Designing a nanobody against a DUF493 protein

The target is a DUF493 domain-containing protein from Spirochaetota, possibly a single domain of it.

Target sequence: MIPGLTSDTIEFPVSYTLKVIMETSKGDENNINFITEVLIAMNIPFSNWSKKKSGEGKYTSYSVDITVETLIILRLLYTEIKANPDVKFAI

The binder is a 118-residue nanobody that starts as: QVQLVETGGGLVQPGGSLKLSCAASGSVSSINLMGWYRQAPGKQRELVATMLSSGGSESEDSVKGRFTISRDNAKNTVYLQMNSLKPEDTAVYYCNARNRYSPNERYWGQGTQVTVSS

This is the structural model for those sequences.
């Protein structure tokens, strides 16, 4: 995530690593499927998944490389990701 | 195949309002993202607003507070309510729909002219 962004500071298309921090309890398959379905719904190409558990294991950070065509789609992506109550942060 | 038909364009004075409609027909079950683009003379087509079938939506900063996208999933129809129109909103407005599983399949309407002029 690139917090505090304005359209004046980013050239589109933009490629970067999306990081989504989620509650571990639902399991990796469930959590990755959620993120994947959001990306597919918006036609956002993605590759190179990785994951890392947070300190006490309550949260898992999922990382995936994405390319987003416009600021409008970028904002919609984060709104949809954050709408899931199991998501702690998306960056 | 998906067909998109836009209606609602026209000539209005600055400060006026129009409501655009776009009805989708054909193989509509895989369409998730629908939206509105516009193209002014000599400019590139730009995304104005977009909406998921689940209800999430987003719009261009220059139209926030003035334009509202909405959708009737039962009718496979997306709307753009345009208020407080300015001359710079003058453009051909195009409806767009995208297939969830075939991202290169983008469907376009014929376009509807919106002209804001005194």

The site on the target comprises the helical residues I40, A41, M42, I72, I73, R75, L76 and E80 and the loop residues N43, P45 and T70. Numbering runs sequentially along each chain, without an antibody scheme.

At the outset, the binder's CDR2 loop rests L52 against target A41, M42, L76 and E80, and E58 against target I72, R75 and L76. In the binder's framework, L47 meets target I72 and D61 forms a salt bridge with target R75, while the CDR3 loop reaches target E37, N43 and E69.

Each mutant is made from the best design so far, called the template, and compared with it. All structures and outcomes here are computed, not measured in a laboratory.

1. Does E58→Y in the binder make its association with the target less stable? Result: Yes, the predicted association becomes far less stable. In the template, this CDR2 glutamate lies against target I72, R75 and L76, whereas the mutant cannot be placed reliably on the target. Glutamate may suit this spot because its carbon stem can meet hydrophobic residues while its negative charge sits near the arginine.

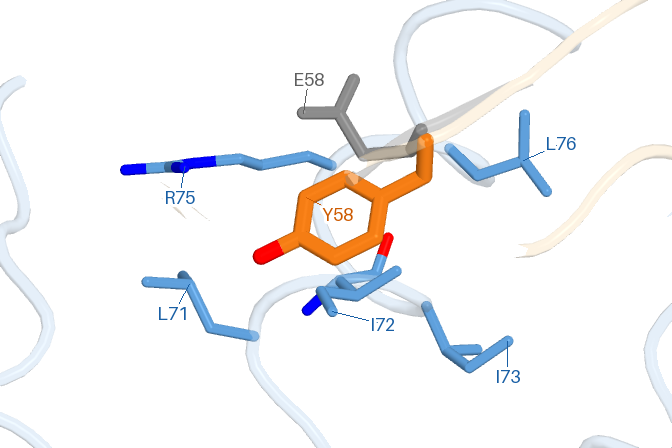
E58→Y laid onto the template's pose near target I72, R75 and L76, with the old side chain gray, the new one orange and target residues blue. Each close-up shows one of several predicted models, with close polar atoms joined by dashes; only those that persist from model to model count as bonds in the text.

2. Does the G56→K mutant gain or lose affinity compared with the template? Result: It is predicted to lose affinity. Binder G56, in CDR2, only grazes target L76 and E80, and with lysine no dependable pose emerges. A positive side chain near E80 looks attractive on paper, but nothing shows such a pair forming, and the cause of the loss remains open.

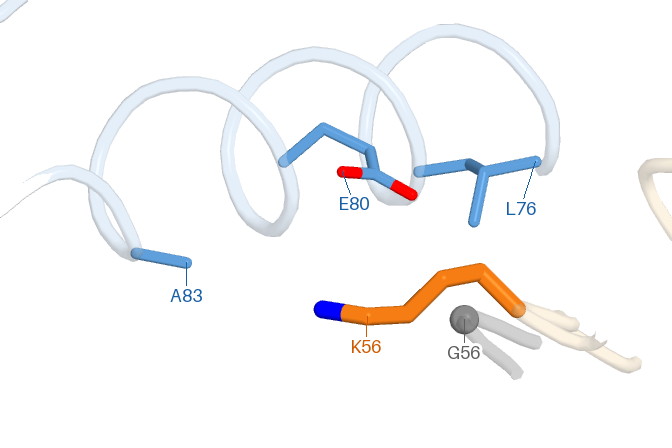
G56→K with target L76, E80 and A83.

3. If we introduce S54→D, should we expect the binder to improve? Result: No, expect a decline. This CDR2 serine sits at the edge of contact with target E80, and the mutant's position on the target is uncertain. Aspartate replaces a small neutral hydroxyl group with a negative charge, so repulsion from E80 plausibly contributes.

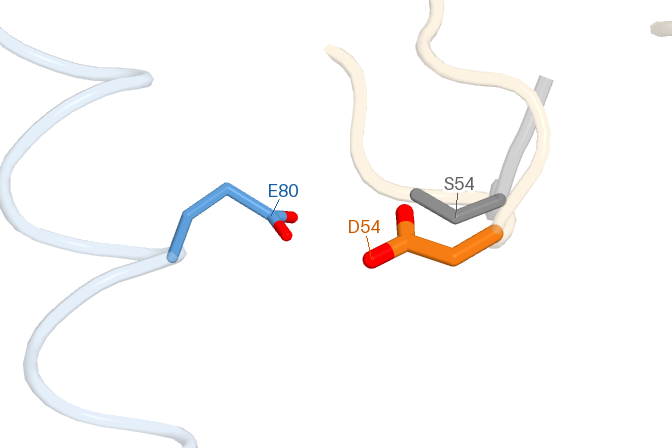
S54→D beside target E80.

4. Does G56→Y make the complex less stable? Result: Yes, the modelled complex is much less stable. Glycine's faint contacts with target L76 and E80 give way to a pose too uncertain to interpret. Tyrosine's long, rigid side chain may be hard to accommodate at this point in CDR2, although no specific clash is established.

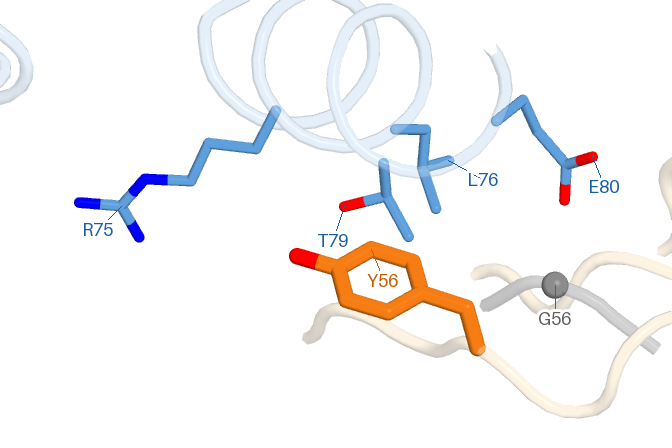
G56→Y with target R75, L76, T79 and E80.

5. Is affinity gained or lost with E58→T? Result: Predicted affinity falls sharply. The binder's glutamate covers target I72, R75 and L76, while the threonine mutant finds no convincing placement. Since a large aromatic residue and a small polar one both fail here, the likely requirement is glutamate's combination of reach, flexibility and charge.

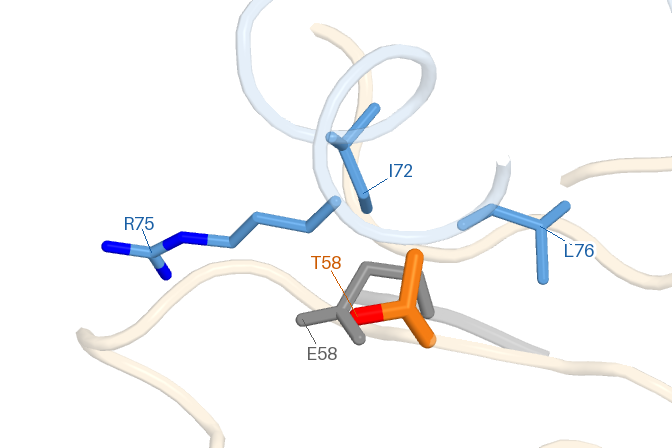
E58→T next to target I72, R75 and L76.

6. Should we expect T50→I to improve the binder? Result: No, expect no meaningful difference. Both threonine and isoleucine at this CDR2 position just brush target I72, I73 and L76. Isoleucine matches that hydrophobic patch chemically, but it packs no more closely, which may be why it brings no benefit. The starting design remains the template.

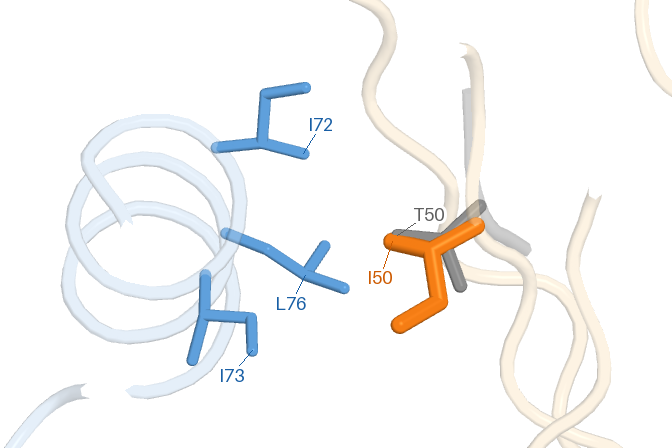
T50→I with target I72, I73 and L76.

7. Does R106→K destabilize the association? Result: No, the association is predicted to become more stable. The CDR3 arginine forms a salt bridge with target E69, whereas lysine keeps the positive charge but makes only marginal contact with that residue. These contacts do not explain the gain, though they warn against assuming that every modelled salt bridge is valuable. K106 enters the template.

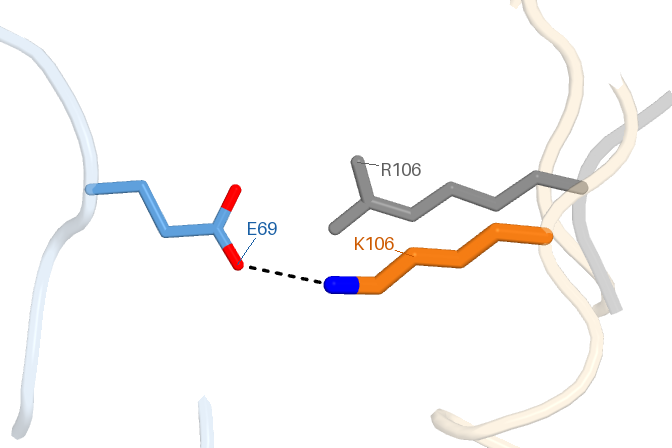
R106→K beside target E69.

8. Compared with the new template, does the S54→V mutant gain or lose affinity? Result: It loses predicted affinity. Serine's light touch on target E80 disappears, and valine finds no lasting partner. The backbone of binder G56 gains a hydrogen bond to target E80, yet the design still declines. Taken with the aspartate mutant, this suggests that position 54 prefers a small, neutral, polar residue.

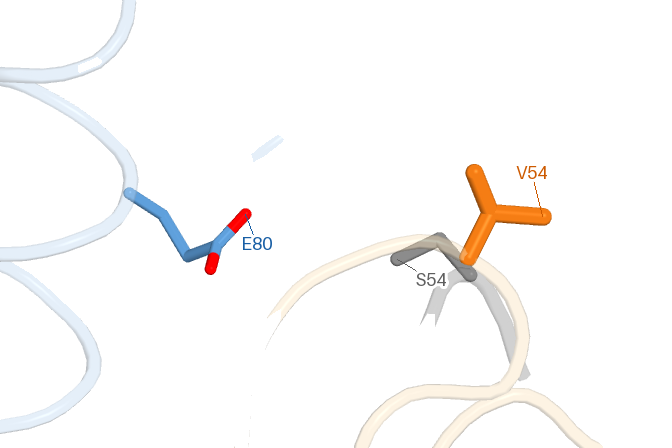
S54→V near target E80.

9. If we make the change G56→V, is an improvement likely? Result: No, expect a steep decline. The template's glycine skims target L76 and E80, but the valine mutant has no trustworthy pose. Valine branches right beside the backbone and restricts its angles, so it may disfavor the shape that CDR2 adopts against the target.

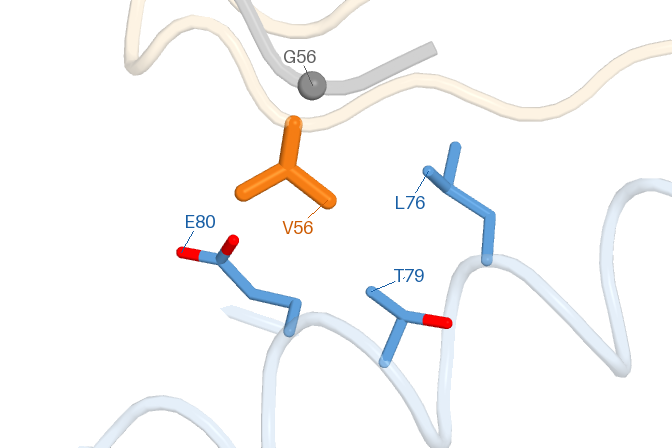
G56→V with target L76, T79 and E80.

10. Does S57→T make the association less stable? Result: Yes, computed stability drops. Either residue at this CDR2 position makes only glancing contact with target L76, and the mutant adds a backbone hydrogen bond between binder R100 and target N43. The contacts offer no reason for the loss. The template keeps S57.

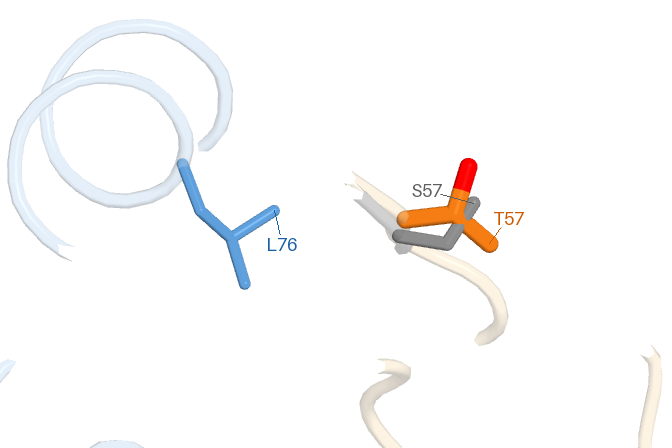
S57→T beside target L76.

11. Does the P103→T mutant gain or lose affinity for the target? Result: It is predicted to gain affinity. In the current template, this CDR3 proline scarcely reaches target N43, whereas threonine settles against both N43 and P45. Removing the proline ring frees the backbone, which may let CDR3 fit this target loop more closely. T103 is carried forward alongside K106.

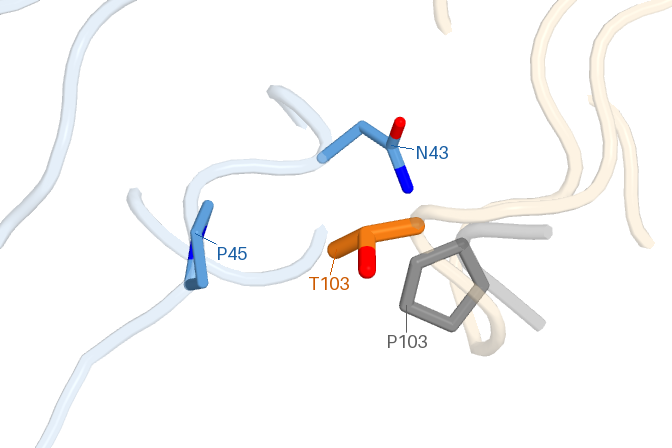
P103→T with target N43 and P45.

12. Would we expect a better binder from N32→Y? Result: No, expect a much poorer one. Binder N32, in CDR1, rests on target A41, and tyrosine extends that contact to M42. Elsewhere, however, binder L33 loses its packing against target M42, binder L52 against target A41, and binder E58 against target I72. The larger ring appears to win its local contact by displacing the surrounding interface.

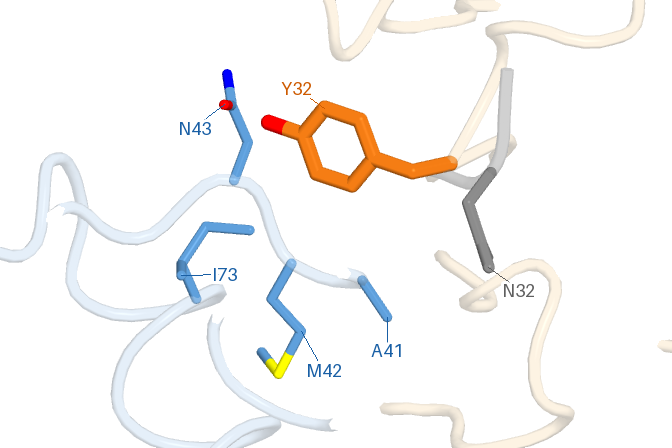
N32→Y among target A41, M42, N43 and I73.

13. Is the complex less stable with R100→V? Result: No, it is modelled as more stable. The CDR3 arginine forms a salt bridge with target E37 and leans on target I40, while valine only lightly meets I40 and A41. Contacts alone do not account for the gain. One possibility is that a compact hydrophobic side chain costs less to hold in place and strip of water than a long, charged one. V100 joins the template.

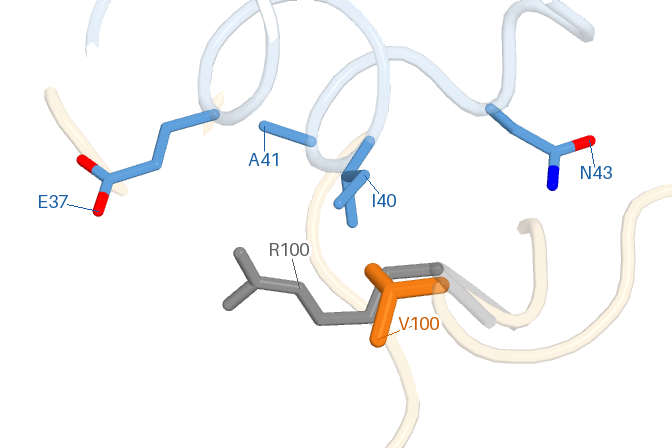
R100→V with target E37, I40, A41 and N43.

14. Does T50→F raise or lower affinity relative to the template? Result: It lowers predicted affinity greatly. The binder's threonine lies just within reach of target I72, I73 and L76, and phenylalanine leaves the binding arrangement unresolved. Because isoleucine is tolerated here, the trouble is probably the size and shape of the ring more than its hydrophobicity.

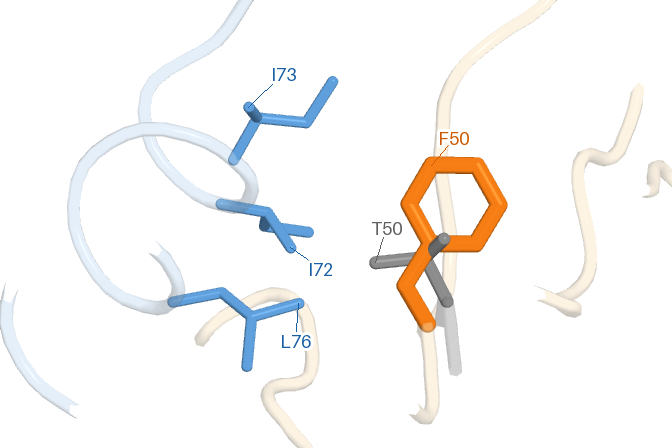
T50→F next to target I72, I73 and L76.

15. If we introduce R98→G, should the binder improve? Result: Yes, improvement is expected. The CDR3 arginine lies against target N43 and pairs with target E69, whereas glycine makes a backbone hydrogen bond to N43. Binder S102 loses its backbone hydrogen bond to N43, binder T103 leaves target P45, and binder K106 loses the salt bridge to E69 that it forms in the current template. Glycine may let the loop relax enough to outweigh these losses, though the contacts cannot confirm that. G98 is kept.

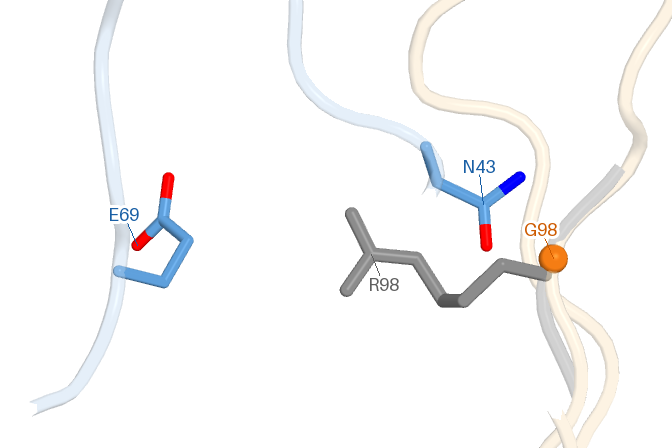
R98→G with target N43 and E69.

16. Does G56→H make the binder–target association less stable? Result: No, predicted stability is about the same. Where glycine hardly meets target L76 and E80, histidine rests on target T79 and hydrogen-bonds to E80, and binder S54 also gains a hydrogen bond to E80. These interactions may just repay the cost of replacing glycine, which would distinguish histidine from lysine, tyrosine and valine. The template retains G56.

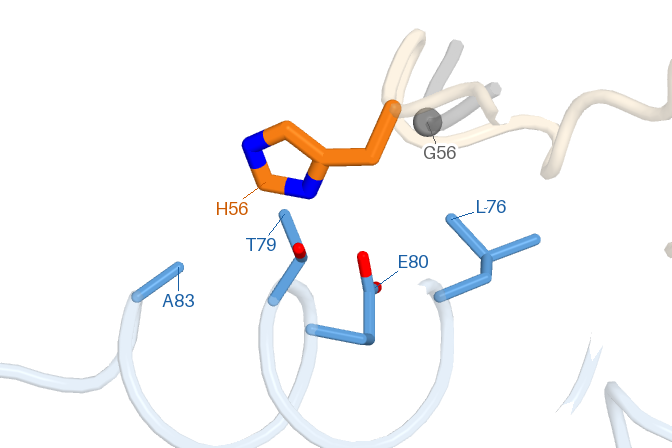
G56→H with target L76, T79, E80 and A83.

The best design overall carries R98→G/R100→V/P103→T/R106→K, all in CDR3. It is predicted to be a far better binder than the starting design, and its interface is modelled with confidence.

Final sequence: QVQLVETGGGLVQPGGSLKLSCAASGSVSSINLMGWYRQAPGKQRELVATMLSSGGSESEDSVKGRFTISRDNAKNTVYLQMNSLKPEDTAVYYCNAGNVYSTNEKYWGQGTQVTVSS

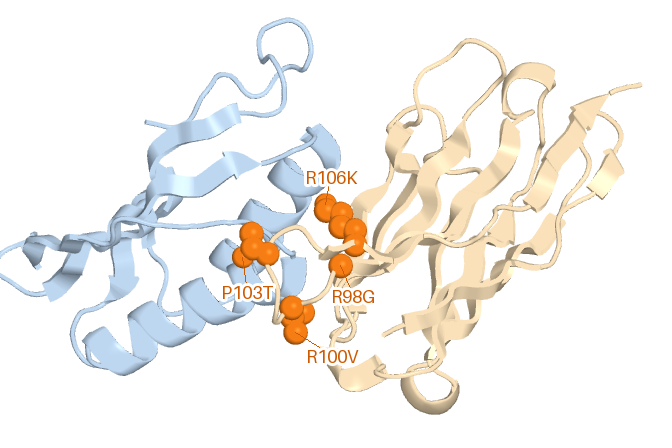
The whole final complex, with the target pale blue, the binder pale orange and the side chains that differ from the start as orange spheres.

The predictions favor a binder that covers the target's hydrophobic helical surface with aliphatic side chains. Binder L47 lies on target I72 and I73, and binder L52 on target A41, M42, L76 and E80. In CDR1, N32 rests on target A41, while L33 meets target M42 and shares a backbone hydrogen bond with A41. Acidic binder residues surround target I72 and R75: E58 contacts both, E60 meets I72, and D61 pairs with R75, although binder K64 places a like charge nearby. Of these positions, only 32 and 58 are probed by mutants, and both favor the original residue.

In the binder's CDR2, the predictions favor glutamate at 58, serine at 54 and 57, threonine or isoleucine at 50, and glycine or histidine at 56. In CDR3, they favor glycine at 98 with its backbone bond to target N43, valine at 100, threonine at 103 and lysine at 106, even at the expense of arginine salt bridges. They argue against large aromatic rings at binder positions 32, 50 and 58, against lysine, tyrosine or valine at 56, and against gaining one local contact at the cost of the packing around it.